# Side-chain replacements in a minibinder against a Nannocystis AgmX/PglI domain protein

The surface covered by the binder lay across a helix and a strand of the target, an AgmX/PglI C-terminal domain-containing protein from Nannocystis. The helix presented lysine and arginine side chains alongside hydrophobic isoleucines. The strand offered aromatic residues, a glutamate and backbone groups available for hydrogen bonding, and it ran into a short loop at the end of the chain.

Target sequence: MLLTTIVTATTPARAGDGSLEKDEIRKVVKTHIQEIRSCYNEGLSRKPTMAGKLTVDFEIAAGGEVSSSQIQQGSTLADPKVEGCVAAAVQSWKFPAPTGGSVHVSYPFEFAPG

Starting sequence of the 71-residue minibinder: QRKPTFDELLQMILNMSDEEFEEMLKELKPPKELAEKMREFYEAMKEGNIAKYNQMSDRILQEFLDYVNSQ

Folding the sequences together gives this model.
């Protein structure tokens, strides 16, 4: 059993229109990565060689909720069901509330057979 | 005695901060090669590299689970 004291690190300067650190964004993505994996695994069950890059453009509202989520043009996975699954998953995520306004994020996901 | 299952260990790691992950490695002291593989796996999670995450999750996490349960 691992009961650890949570160590609060001092955060560096923020970026974007609103302010939310990149590490905070990555942490949220990491905690949800199994949702993205599930989307891809369904695609693999239909096309075992499915591969490509899928970039999600999403907005984090001032309250931390995702206000929009869509697949960036030029994504190479080319599977509408996986694309819809990933965008819908991201739409459901919640982030720490940015300061100073909303934050726009472009986040790439890479899909390749091992 | 609380030995994690594979899924429990995975969920713990998915929810760790970077600092918590490094502290886990520091306390468990896995062999250097296994620690380096675990860092690579952790970074794949953060990068959204689903291909690498899929490739590594069965092999590397199982090896790490076996190590943890052998302690």
């Amino acid at each position: 059993m691992l009961l650890t004291t949570i160590v609060t690190a001092t955060t560096p300067a923020r970026a974007g229109d609103g302010s939310l650190e990149k590490d905070e964004i990555r942490k949220v993505v990491k905690t949800h990565i199994q949702e993205i994996r599930s989307c891809y695994n369904e695609g693999l069950s239909r096309k075992p060689t499915m591969a490509g890059k899928l970039t999600v453009d999403f907005e984090i509202a001032a309250g931390g909720e995702v206000s929009s989520s869509q697949i960036q043009q030029g994504s190479t996975l080319a599977d509408p069901k996986v694309e819809g699954c990933v965008a819908a998953a991201v739409q459901s995520w919640k982030f720490p509330a940015p300061t100073g306004g909303s934050v726009h994020v472009s986040y790439p996901f890479e899909f390749a057979p091992g | 005695q609380r030995k994690p299952t594979f899924d429990e260990l995975l969920q713990m790691i998915l929810n760790m901060s970077d600092e918590e992950f490094e502290e886990m490695l520091k306390e468990l002291k896995p062999p250097k090669e296994l620690a380096e593989k675990m860092r690579e796996f952790y970074e794949a999670m953060k990068e959204g590299n689903i291909a690498k995450y899929n490739q590594m999750s069965d092999r590397i996490l199982q090896e790490f689970l076996d190590y943890v349960n052998s302690q």

All structures and effects on binding were computed predictions, and none was measured. Each round made one replacement in the parent, the best design up to that point, and compared the variant with it.

## Round 1: Asn49→Tyr

Asn49→Tyr ranked worse than the starting design, which remained the parent. Asn49 sat in the binder's loop between helices 3 and 4 and formed a hydrogen bond to target Glu110. With tyrosine there, the binder could not be placed on the target with confidence. A compact amide probably suited this polar contact better than a large aromatic ring.

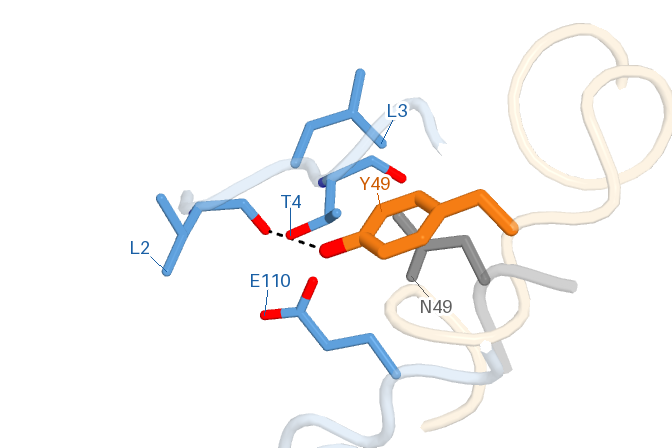
Binder Asn49→Tyr, with the old side chain in gray, the new one in orange, and target Leu2, Leu3, Thr4 and Glu110 in blue. In every panel, a dashed line is a polar contact in that particular model; the text goes by what most predictions agree on, which may be fewer bonds.

## Round 2: Glu47→Asp

With Glu47→Asp the modelled interaction became stronger, and the variant became the parent. In binder helix 3, Glu47 had only grazed target Tyr107 and Pro108, whereas Asp47 formed a salt bridge with target Arg26. Binder Glu43 also gained a salt bridge to that arginine, although binder Lys46 now lay near its like charge and binder Ile50 lost its packing against target Phe109. Since both residues are acidic, the benefit probably came from where the shorter side chain held its carboxylate.

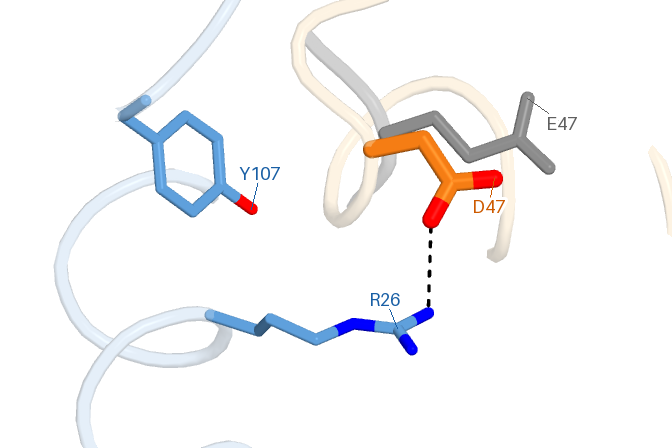
Binder Glu47→Asp beside target Arg26 and Tyr107.

## Round 3: Tyr53→Arg

Tyr53→Arg ranked far worse and was discarded. From binder helix 4, the tyrosine had rested against target Ile33, Gln34 and Arg37 and hydrogen-bonded to Gln34. The variant had no reliable predicted arrangement. Arginine removed a flat packing surface and brought positive charge toward an already basic helix, and either change could have contributed.

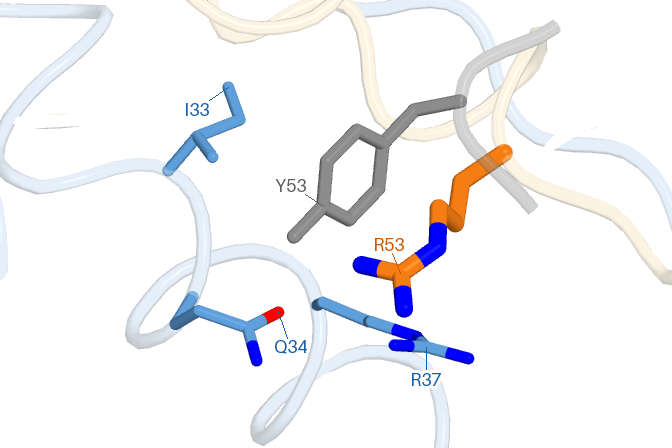
Binder Tyr53→Arg, overlaid on the parent's pose, with target Ile33, Gln34 and Arg37.

## Round 4: Glu43→Asp

The modelled interaction weakened with Glu43→Asp, so the parent kept its glutamate. This residue of binder helix 3 had formed a salt bridge with target Arg26, while aspartate made no consistent contact with the target. Shorter by one methylene group, it apparently could not reach the arginine. The same shortening that had helped at binder position 47 thus hurt one helical turn away.

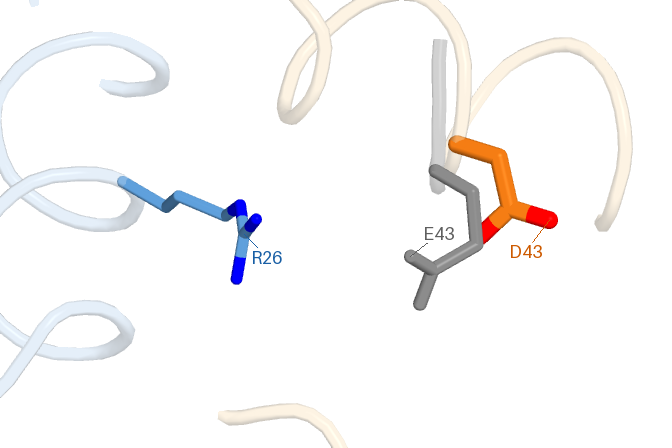
Binder Glu43→Asp and target Arg26.

## Round 5: Gly48→Phe

Gly48→Phe made the modelled interaction much weaker and was not kept. In the binder's loop, Gly48 had formed a main-chain hydrogen bond with the backbone of target Glu110. No confident complex was predicted for the variant. Glycine allows close approach and unusual backbone angles, and a bulky side chain plausibly interfered with one or both.

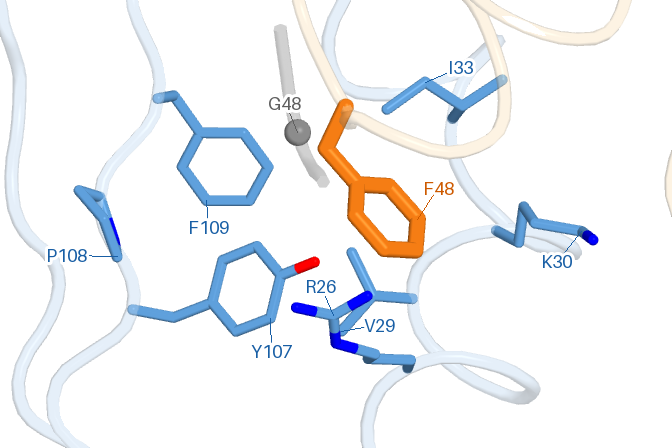
Binder Gly48→Phe among target Arg26, Val29, Lys30, Ile33, Tyr107, Pro108 and Phe109.

## Round 6: Leu14→Gln

Leu14→Gln left the ranking essentially unchanged, and the parent was retained. In binder helix 1, Leu14 had packed against target Lys30 and hydrogen-bonded to it through the backbone. Glutamine kept that bond, shifted its packing to target Ile33 and Gln34, and added a hydrogen bond to Gln34. Binder Met45 gained contact with target Ile33, and binder Asn54 bonded to the backbone of target Ala112, but binder Tyr53 stopped packing against target Ile33 and Gln34. The gains and losses appeared to cancel.

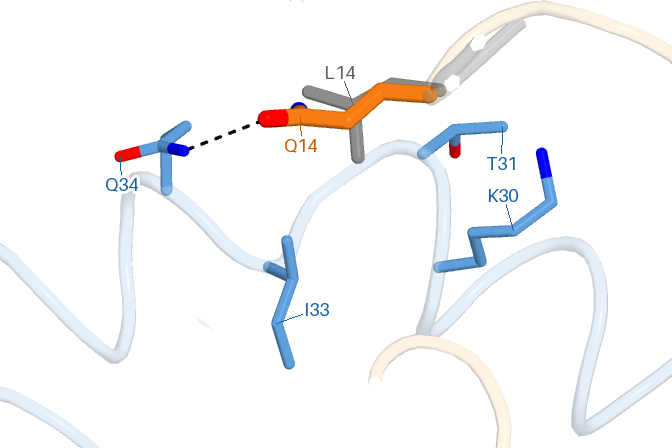
Binder Leu14→Gln near target Lys30, Thr31, Ile33 and Gln34.

## Round 7: Lys46→Asn

The Lys46→Asn variant ranked far below the parent and was dropped. Lys46, in binder helix 3, had lain against target Arg26 and Lys30 and made a backbone hydrogen bond to target Tyr107. Although asparagine removed a positive charge close to target Arg26, the binder's placement became uncertain. The long, flexible lysine may have fitted this site well enough to outweigh the repulsion.

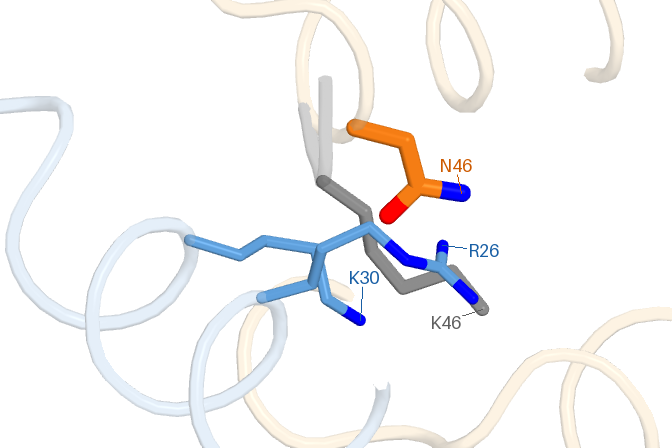
Binder Lys46→Asn with target Arg26 and Lys30.

## Round 8: Met45→Leu

Met45→Leu ranked far better and was carried forward. Both residues packed against target Lys30 from binder helix 3, and the only new contact was a hydrogen bond from binder Asn54 to the backbone of target Ala112. Leucine is less flexible than methionine and favors helices, so it may have steadied this part of the binder. The contacts alone did not explain so large a gain.

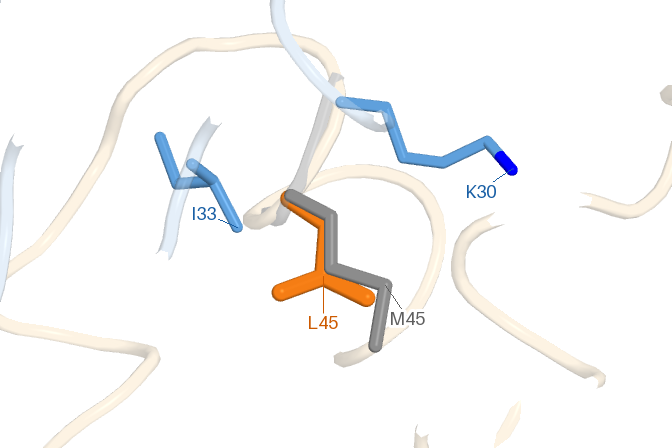
Binder Met45→Leu beside target Lys30 and Ile33.

## Round 9: Lys46→Glu

Lys46→Glu greatly weakened the modelled interaction, leaving the parent unchanged. The binder's lysine had packed against target Arg26 and Lys30, so charge alone would have argued for an acid here. Yet the variant gave no dependable binding geometry, and thus no contacts to explain the loss. Charge complementarity was a poor guide at this position.

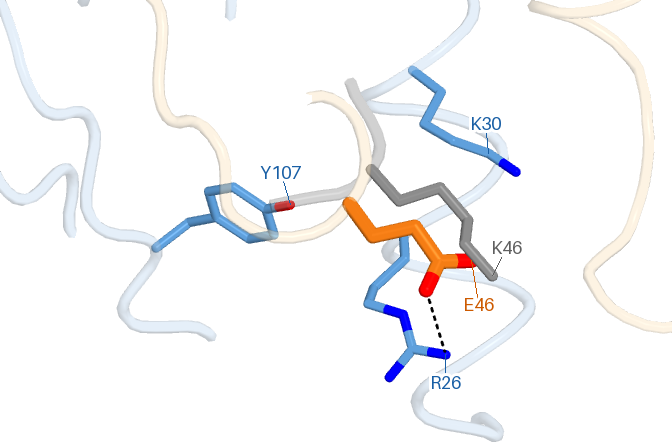
Binder Lys46→Glu with target Arg26, Lys30 and Tyr107.

## Round 10: Gly48→Asp

Gly48→Asp ranked far worse and was set aside. The parent's loop paired with the backbone of target Glu110 through this glycine, whereas the variant could not be positioned reliably. Aspartate probably crowded the site, and it would also have brought a charge toward largely hydrophobic target residues.

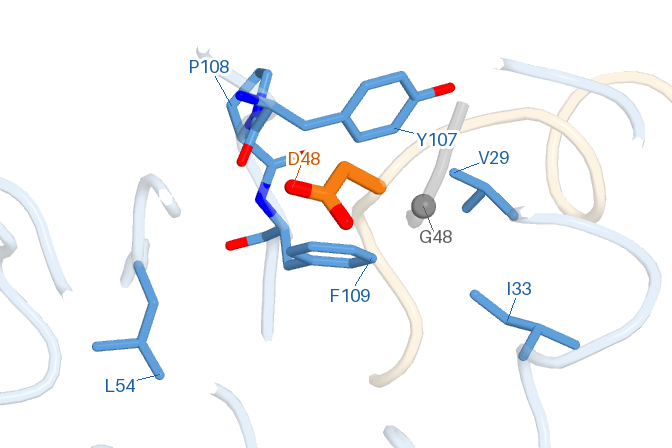
Binder Gly48→Asp, overlaid on the parent's pose, with target Val29, Ile33, Leu54, Tyr107, Pro108 and Phe109.

## Round 11: Gly48→Ala

The modelled interaction was much weaker with Gly48→Ala, and glycine stayed. Alanine preserved the backbone bond to target Glu110 and packed against target Tyr107 and Phe109, while binder Leu14 and Leu45 gained contact with target Ile33. However, the salt bridge from binder Glu43 to target Arg26 disappeared, as did the like-charge approaches of binder Asp18 to target Asp23 and binder Lys46 to target Arg26. Even a methyl group may have strained the loop or shifted the binder, at a cost that the extra packing did not repay.

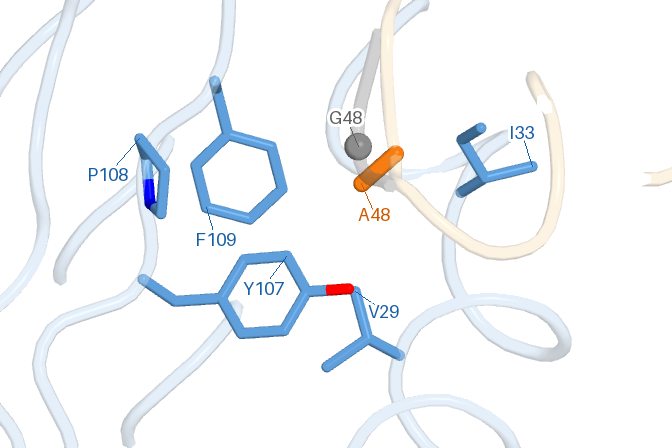
Binder Gly48→Ala among target Val29, Ile33, Tyr107, Pro108 and Phe109.

## Round 12: Ile13→Pro

Ile13→Pro fell far below the parent in rank and was rejected. The backbone of Ile13, in binder helix 1, had hydrogen-bonded to target Lys30, and no well-defined complex emerged after the replacement. Proline lacks the amide hydrogen used in helical bonding, so it may have distorted the segment that presented this backbone to the lysine.

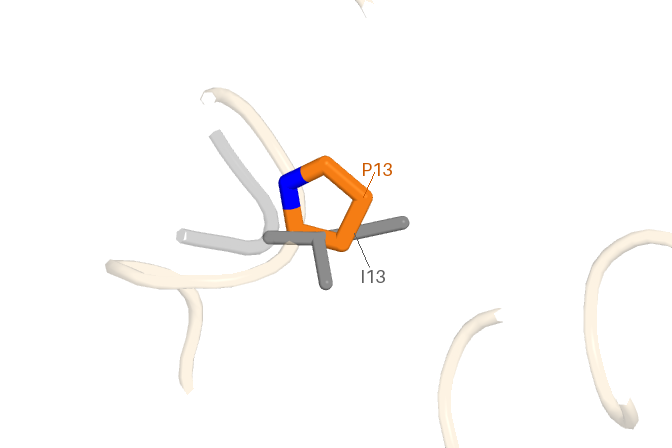
The Ile13→Pro replacement in the binder, seen at close range.

## Round 13: Tyr42→Asp

Tyr42→Asp strengthened the modelled interaction and gave a new parent. The tyrosine in binder helix 3 had leaned against target Lys30, whereas aspartate formed a salt bridge with it. Pairing with the lysine's charge appeared to be worth more than both the aromatic packing and the backbone hydrogen bond from binder Leu14 to the same lysine, which was also lost.

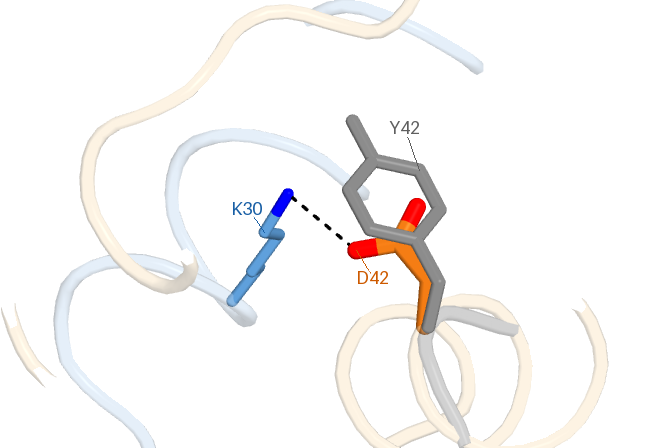
Binder Tyr42→Asp and target Lys30.

## Round 14: Gly48→Asp

Repeated on the parent that now carried Asp42, Gly48→Asp again ranked far worse and was not adopted. The glycine had still been bonded to the backbone of target Glu110, and the variant again lacked a trustworthy placement. The added salt bridge elsewhere had evidently not made the binder's loop more tolerant of this side chain.

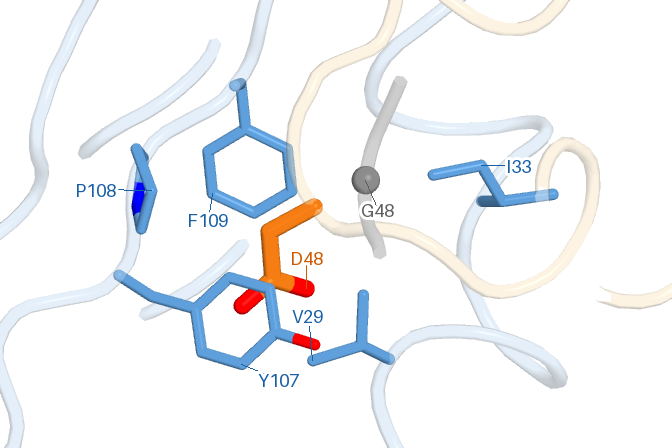
Binder Gly48→Asp, overlaid on the parent's pose, with target Val29, Ile33, Tyr107, Pro108 and Phe109.

## Round 15: Leu45→Tyr

A much weaker modelled interaction followed Leu45→Tyr, so leucine was kept. In this parent, binder Leu45 made only glancing contact with target Val29, Lys30 and Ile33. With tyrosine, the prediction settled on no convincing complex. Light contact need not imply spare room, and a rigid ring with a polar tip probably fitted poorly where methionine and leucine had been accommodated.

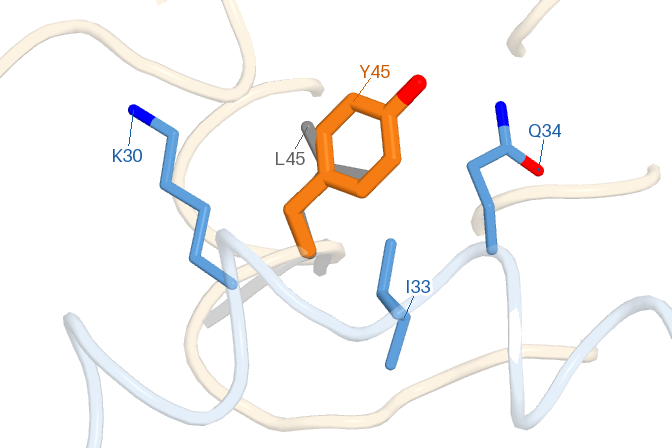
Binder Leu45→Tyr near target Lys30, Ile33 and Gln34.

## Round 16: Lys46→Glu

Lys46→Glu, this time in the presence of binder Asp42, ranked worse and was not retained. Like lysine, glutamate packed against target Arg26 and Lys30 and kept the backbone bond to target Tyr107. It also formed a salt bridge with target Arg26, but binder Glu43 lost its own. The acids may have competed for an arginine that was already well paired, although that exchange did not fully explain the preference for lysine.

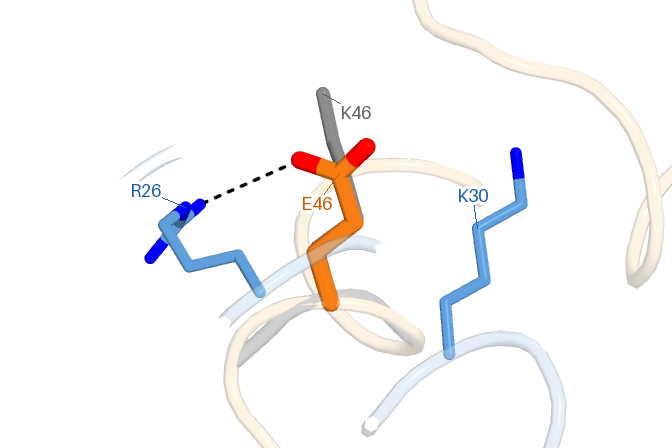
Binder Lys46→Glu beside target Arg26 and Lys30.

## Round 17: Ala51→Glu

Ala51→Glu weakened the modelled interaction, and the parent stood. Near the start of binder helix 4, alanine had bonded backbone to backbone with target Glu110 and nestled against target Phe111 and Ala112. Glutamate kept the bond and the Ala112 contact, but lost the Phe111 packing and placed its negative charge near Glu110. These costs seemed to outweigh new packing by binder Ile50, Asn54 and Gln55 against target Tyr40, Pro113 and Gly114, respectively.

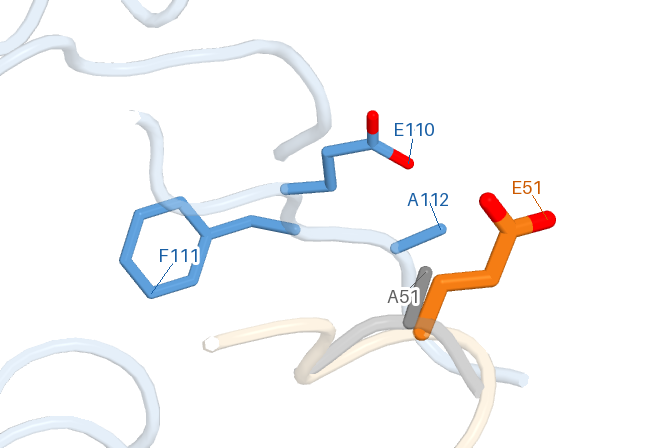
Binder Ala51→Glu with target Glu110, Phe111 and Ala112.

## Tyr42→Asp/Met45→Leu/Glu47→Asp and the target's preferences

The best design carried Tyr42→Asp/Met45→Leu/Glu47→Asp. It ranked far better than the starting design, and its interface was predicted with confidence.

Final sequence: QRKPTFDELLQMILNMSDEEFEEMLKELKPPKELAEKMREFDEALKDGNIAKYNQMSDRILQEFLDYVNSQ

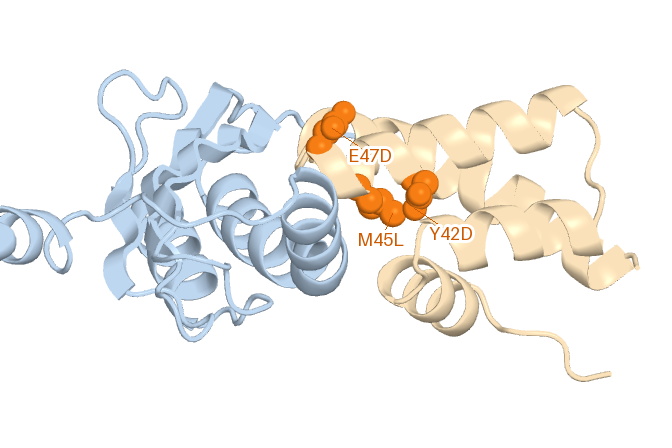
The whole final complex, with the target in pale blue, the binder in pale orange and the side chains that differ from the start as orange spheres.

Along the target's helix, the predictions favored acids of the appropriate reach: binder Asp42 for target Lys30, and binder Glu43 and Asp47 for target Arg26. The backbone of binder Ile13 and Met16 also held target Lys30. Among the acids, binder position 45 did best with leucine, and position 46 with lysine despite its basic neighbors on the target. Further along, binder Tyr53 supplied aromatic packing and a hydrogen bond to target Gln34. Binder Ile50 covered the hydrophobic patch of target Ile33, Ile36 and Phe111, and binder Asn54 bonded to target Arg37 and Ala112, though neither position was varied.

Along the target's strand, the predictions favored close backbone pairing with Glu110 through small binder residues: glycine at 48 and alanine at 51, supported by a hydrogen bond from asparagine at 49. In the binder, they disfavored every side chain tried at 48, tyrosine at 45 or 49, proline at 13, a shortened acid at 43, asparagine or glutamate at 46, and new charges at 51 or 53 that matched those of the facing target residues.